# Substitutions in a minibinder against a zebra mussel RING-type protein

Our target is a RING-type domain-containing protein from Dreissena polymorpha: MTKEGREVCTKMVSCIQKAPSYQREASEHLVNDQERYFNEEWSKRERLLKEQHELETERIISQLQFEKEQALDLQRRKLIEEKEEAIRALKTCTICCDEEKNSSLTRCGHTFCENCCLMMFDGDCAMCRADVTGWVRMLLTN

Our starting point is this 65-residue minibinder: SNETPAEKRARLRREIARLLAILDDLFDQSARVPDDSKESNRLAHQILSYGFQALAAMMELAATP

This is the structural model for those sequences.
């Protein structure tokens, strides 16, 4: 029951107490019983509305947490892909852009795939123009 | 009924305000009459009638979404 409802009940009882005694007790009992009834019904409704609000709040929080986790997972996957692509680019032969750098020219030390080294043989290095007289296949470690 | 919940709440608030104004006047009259009198008894009956109407309207307002 609202504060206004309780104030009305209090004032009603006060005014009933001024009436002649032959009806006073029955009238006061009626008001007190009615006040108890309204308080009980009001408390039940207040509890139900509070429960509904709490459930809706929990639903909203759960949805926001799920969306946050999805966004973070997407960001993490994107960063992993960018890292892997950058690593692959560092390991890829700069001439053919296809095979891994697995060979080093003996004169200058620049690295390319074995096929590109073969194609530069008896010519010069595409990076520094030093004579290409041979290459060695390298064992690369991560 | 054709009444929206917002229209019903507004109507109930007006009715409660009307009933509380009547009750305030009756409470003031009750304060000015002798205890244990015919007038105090008549005012008590009026106060019960309007008081229960006000309490019922307040409950109905709370039940309106």
């Amino acid at each position: 029951m609202t504060k206004e409802g309780r104030e009305v009940c209090t004032k009603m009882v006060s005014c009933i107490q001024k009436a002649p005694s032959y009806q006073r007790e029955a009238s006061e009992h009626l008001v007190n019983d009615q006040e108890r009834y309204f308080n009980e019904e009001w408390s039940k409704r207040e509890r139900l509305l509070k429960e509904q609000h709490e459930l809706e709040t929990e639903r909203i929080i759960s949805q926001l947490q799920f969306e946050k986790e999805q966004a973070l997972d997407l960001q993490r996957r994107k960063l992993i892909e960018e890292k892997e692509e950058a690593i692959r680019a560092l390991k890829t032969c700069t001439i053919c852009c296809d095979e891994e750098k697995n060979s080093s020219l003996t004169r200058c030390g620049h690295t390319f795939c074995e096929n590109c080294c073969l194609m530069m043989f008896d010519g010069d290095c595409a990076m520094c123009r030093a004579d290409v007289t041979g290459w060695v296949r390298m064992l690369l470690t991560n | 009924s054709n009444e929206t919940p917002a229209e019903k709440r507004a109507r109930l608030r007006r009715e409660i305000a009307r009933l509380l104004a009547i009750l305030d006047d009756l409470f003031d009259q009750s304060a000015r009459v002798p205890d244990d009198s015919k007038e105090s008894n008549r005012l008590a009956h009026q106060i019960l009638s309007y008081g229960f109407q006000a309490l019922a309207a307040m409950m109905e307002l709370a039940a309106t979404p």

Let's look at the site. It is mostly helical, with a short turn at target A19 and P20. The binder's first helix lies against target K11, M12 and C15, and its loop hydrogen-bonds to target K18. Its second helix runs from target P20 past M12 and I16 to the aromatic F38 and W42. I always flag target residues as such; the others are the binder's.

Every complex here is a model, and every binding outcome is predicted from those models rather than measured. We compare each mutant with the working design, meaning the best so far.

## F27L, M59Q and T64I

Our first mutant underperforms in silico. Originally F27 rests against target K11, M12 and C15, M59 meets target F38, E41 and W42, and T64 just grazes target R45. The mutant cannot be placed reliably. Lost hydrophobic contact is a plausible cause, but we cannot single out a substitution.

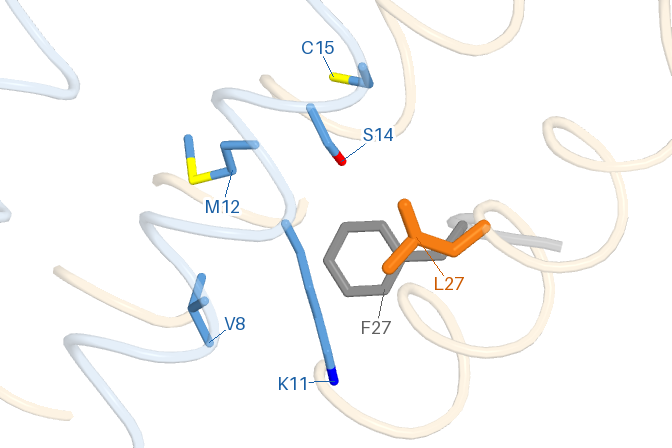
F27L near target K11, M12 and C15, with the old side chain gray, the new one orange and target residues blue. Only one of the repeated predictions is pictured each time, with dashes for its possible hydrogen bonds; the text goes by what most predictions agree on, which may be fewer bonds.

## S37T

Predicted affinity is essentially unchanged. Serine and threonine both merely brush target P20 from the loop, so the extra methyl probably has little to do. We keep serine.

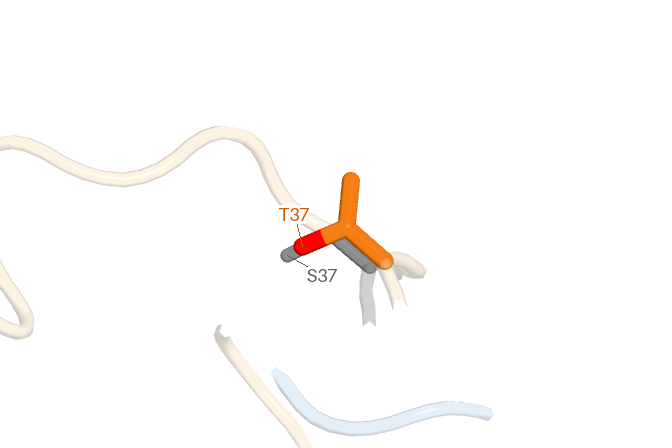
S37T, with no target residue near enough to draw.

## A6E, S30N and D35N

This mutant ties in silico, and we leave it behind. Position 6 makes no lasting contact, and N30 preserves serine's interactions with target C15 and K18. N35 still touches target K18 but gives up the salt bridge, which suggests that this charge pair is dispensable.

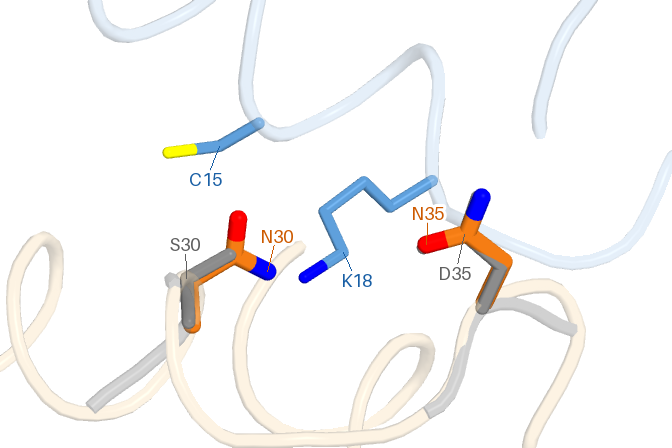
S30N and D35N beside target C15 and K18.

## F27V, N41L and L55I

Here we have a predicted loss. F27 starts out beside target K11, M12 and C15, N41 beside target P20, and L55 among target G5, C9 and F38. With no dependable model of the mutant complex, contacts cannot tell us which change is responsible.

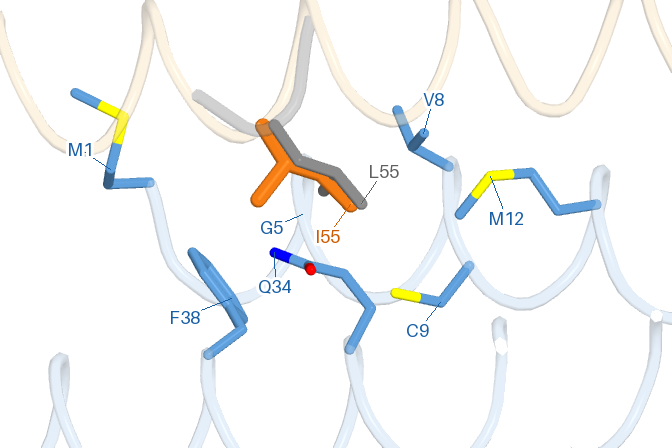
L55I among target G5, C9, Q34 and F38.

## L20Y, I47V and M59Y

We expect about the same affinity. Y20 settles against target V8, and V47 keeps touching target M12 and C15. Y59 hydrogen-bonds to target E41 but leaves target W42, while M58 loses target E4. Gains and losses may cancel, and the starting design stays.

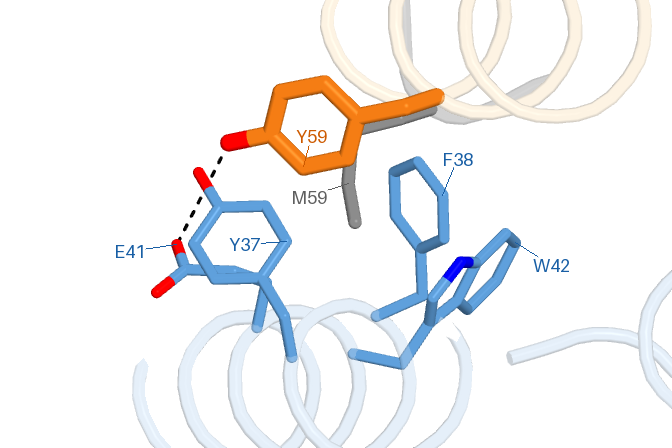
M59Y beside target Y37, F38, E41 and W42.

## S30V, N41F and L55F

These substitutions are expected to reduce affinity sharply. The original residues meet target C15 and K18, target P20, and target G5, C9 and F38, respectively. No convincing arrangement emerges for the mutant. The new rings might crowd the interface, but that is a guess.

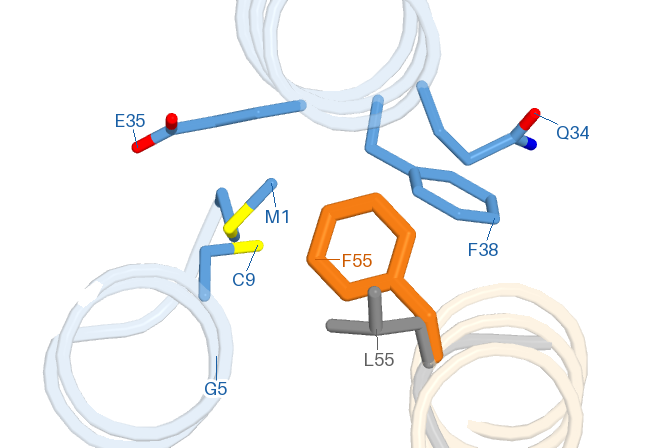
L55F, laid onto the earlier design's pose, near target G5, C9, Q34 and F38.

## A44L

This mutant outperforms the starting design in silico by a wide margin. From the second helix, alanine reaches target I16, whereas leucine reaches both target C15 and I16. The longer nonpolar side chain likely fills space that alanine leaves empty. That seems to outweigh S30 losing target C15 and L48 losing target I16. This becomes our working design.

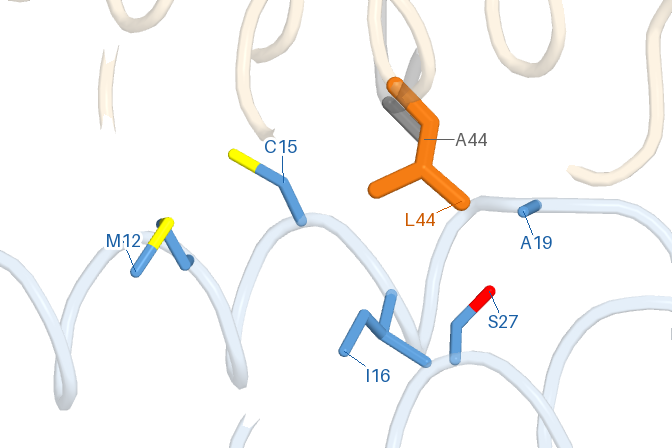
A44L among target M12, C15, I16, A19 and S27.

## L44N

The result is a large predicted loss. Leucine's fit against target C15 and I16 gives way to an uncertain binding mode. Asparagine is close in size but polar, so this patch apparently needs hydrophobic character as well as volume. Leucine stays.

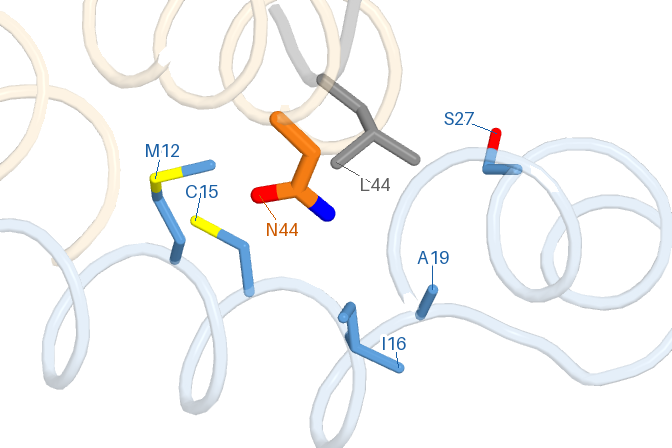
L44N near target C15, I16 and A19.

## N41H and M59L

Together, these are expected to enhance affinity. H41 retains target P20 and adds contact and a backbone hydrogen bond with target Q23, which L44 now touches too. In the working design M59 meets target F38 and E41; L59 also reaches target W42, a good partner for an aliphatic side chain. Either end of the helix could explain the gain, and we carry both substitutions forward.

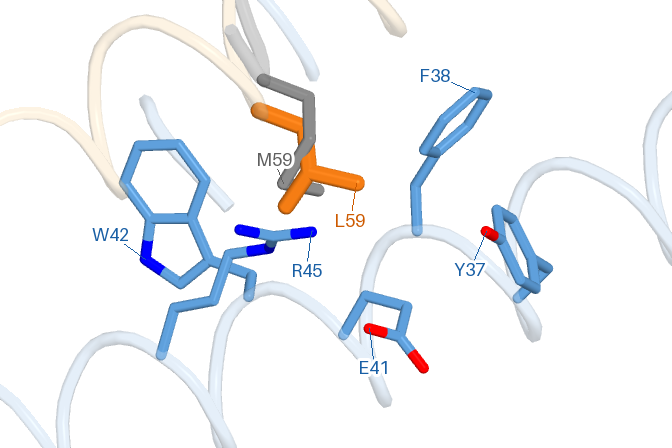
M59L beside target F38, E41 and W42.

## D35Q

The prediction hardly moves. Glutamine trades the salt bridge with target K18 for a hydrogen bond to the backbone of target Q17. Meanwhile, D36 pairs with target R24, and F27 picks up target M12. Again the charge at 35 looks optional, though we retain aspartate.

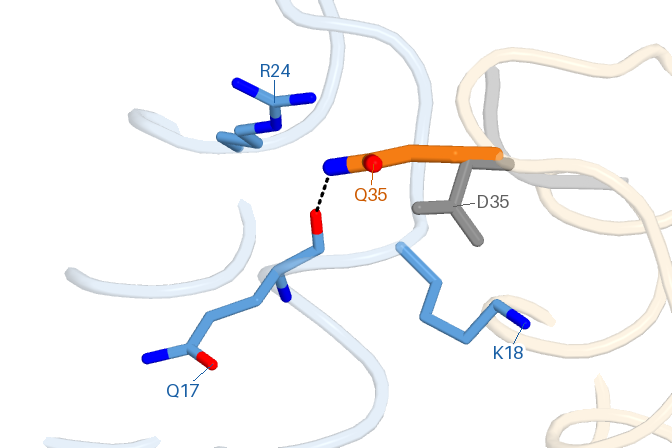
D35Q near target Q17, K18 and R24.

## F27Y and L55M

This pair is neutral in silico. Y27 touches target K11 and C15 just as phenylalanine does. The flexible M55 exchanges target G5 for target V8 and Q34, while V33 loses its backbone hydrogen bond to target K18. We adopt neither substitution.

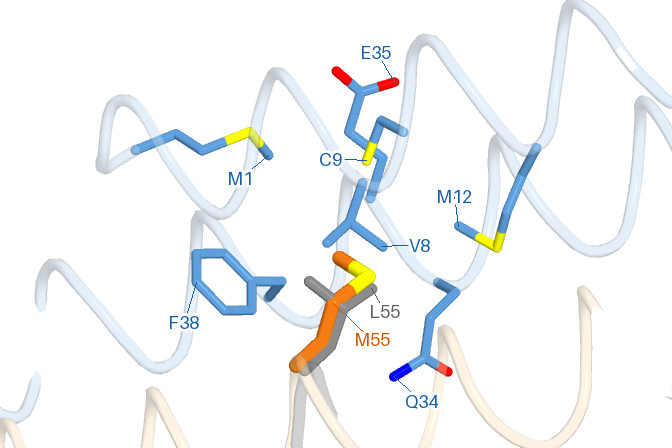
L55M among target V8, C9, Q34 and F38.

## D36G and L48V

The mutant underperforms badly in silico. In the working design, D36 touches target P20 and hydrogen-bonds to target K18, backbone to backbone, while L48 leans on target M12. The mutant's placement is unreliable. Glycine may loosen the loop, and valine may be too short or suit the helix poorly; we cannot separate these effects.

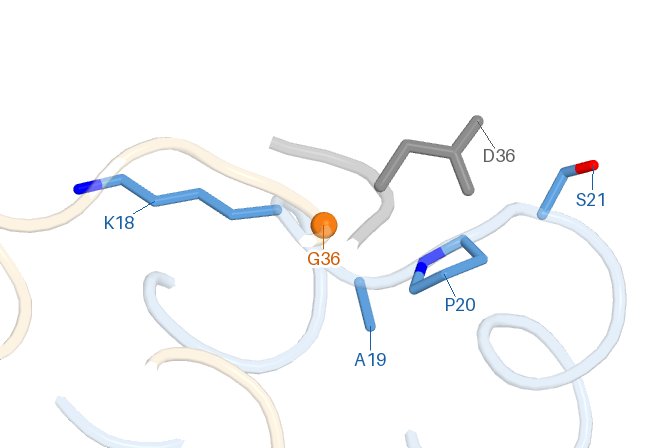
D36G beside target K18, A19, P20 and S21.

## M58S

This single substitution brings a steep predicted loss. Methionine lies against target E4 and G5, whereas serine only skims target W42. Farther away, S30 and H41 lose their hydrogen bonds to target K18 and Q23, and L48 leaves target M12. I infer that the long side chain helps seat the whole binder.

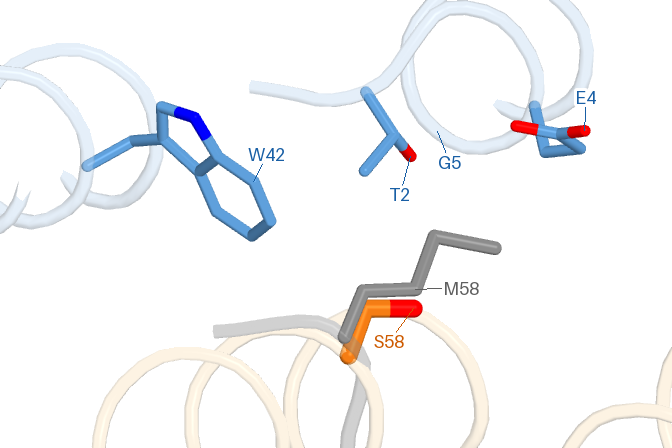
M58S near target T2, E4, G5 and W42.

## A31M and L48F

Expected affinity falls a long way. Yet locally, contact grows: M31 engages target K18 more fully than alanine, and F48 extends beyond target M12 to target S27 and V31. Elsewhere, H41 loses target Q23 and L44 loses target I16. Perhaps the added bulk displaces more useful interactions, though neither substitution is tested alone.

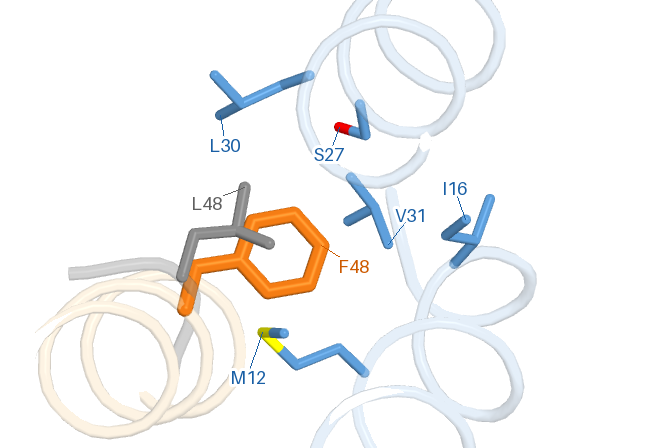
L48F among target M12, I16, S27, L30 and V31.

## D35S, L55V and L59P

We see a heavy predicted loss. D35 normally pairs with target K18, and both leucines touch target F38, but the mutant yields no trustworthy complex. Proline is a natural suspect because it interrupts a helix's backbone hydrogen bonding. The other substitutions may contribute too.

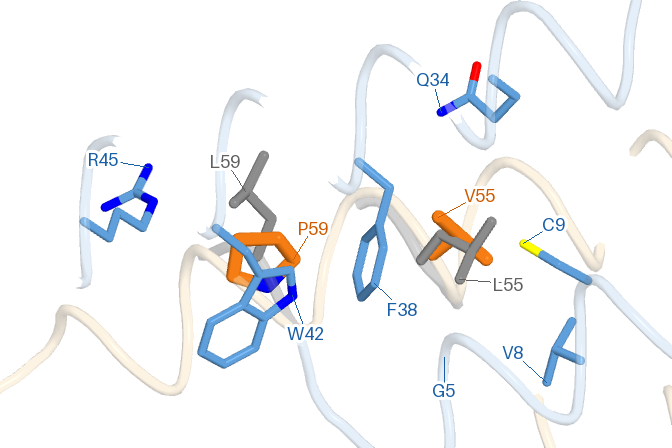
L55V and L59P near target G5, C9, F38 and W42.

## F27V, S30N and L55H

This combination outperforms the working design in silico. H55 keeps target G5 and F38, swaps target C9 for V8, and hydrogen-bonds to target Q34 and the backbone of target G5, which leucine's side chain cannot do. N30 lies against target C15 and K18. The smaller V27 gives up target K11, which L23 now touches, while L59 gains target Y37 and F52 loses target V31.

Histidine's hydrogen bonds are an attractive explanation, but the credit belongs to the group, and we keep all three. Notice that F27V also appears in an earlier losing mutant: a group's result need not apply to each member.

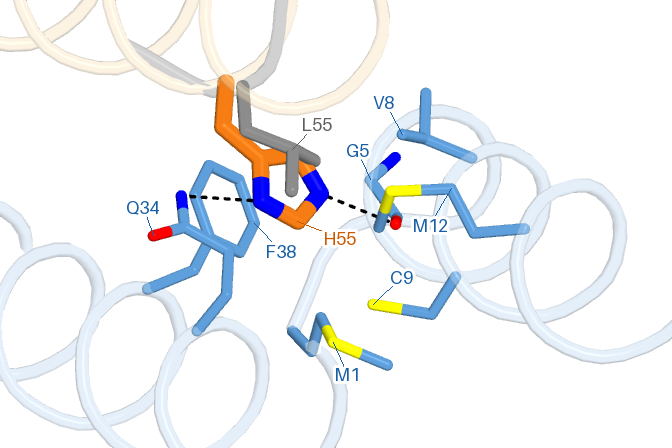
L55H among target G5, V8, Q34 and F38.

## D24E, D36I and S40Y

These changes are expected to reduce affinity greatly. Beforehand, D24 forms a salt bridge with target K11, and both D36 and S40 hydrogen-bond to the backbone of target K18. Afterward, the binder's position is unresolved. Bulkier residues may disrupt that close approach to the target's turn, although D24E could also matter. We keep none of them.

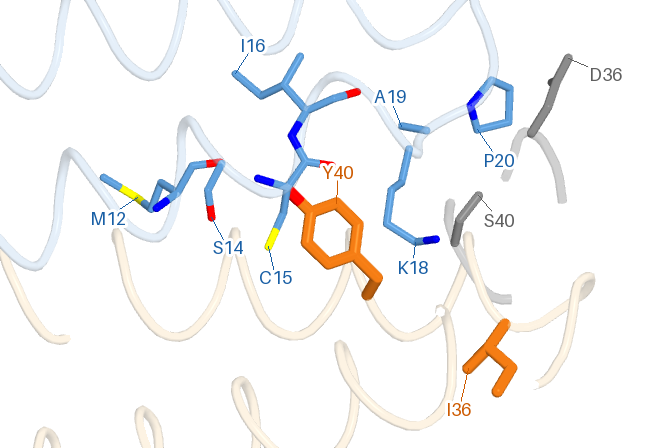
S40Y and D36I, laid onto the earlier design's pose, near target C15, K18, A19 and P20.

## F27V, S30N, N41H, A44L, L55H and M59L together

Our best design overall carries these six substitutions: SNETPAEKRARLRREIARLLAILDDLVDQNARVPDDSKESHRLLHQILSYGFQAHAAMLELAATP

It far outperforms the starting design in silico, and its interface is modeled with confidence.

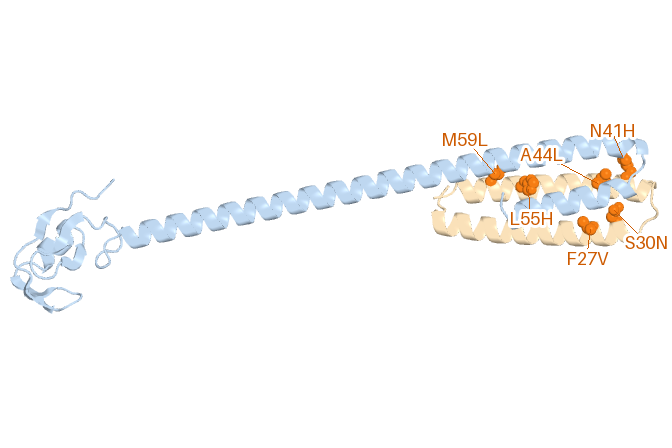
The final complex, with the target pale blue, the binder pale orange and side chains that differ from the start as orange spheres.

So what does this target want? The predictions favor a hydrophobic center over target M12, C15 and I16, supplied by L44, I47, L48 and F52. Our clearest evidence is at 44, where leucine does far better than small alanine or polar asparagine. They also strongly favor a long methionine over serine at 58, against target E4 and G5.

Around that center, the predictions favor side chains that combine close contact with hydrogen bonding: H41 at target Q23, and H55 between target G5 and Q34. Nonpolar L59 meets the target's aromatic cluster, while V27 and N30 cover target C15. Remember that these preferences come from combinations.

Near target K18, the favored designs preserve the backbone-directed hydrogen bonds of V33, D36 and the small, polar S40, while positions 35 and 37 tolerate modest changes. The predictions argue against asparagine at 44 and a short side chain at 58. More tentatively, they argue against proline at 59, resizing L48, or disturbing D36 and S40. Added bulk appears most useful where there is room for it.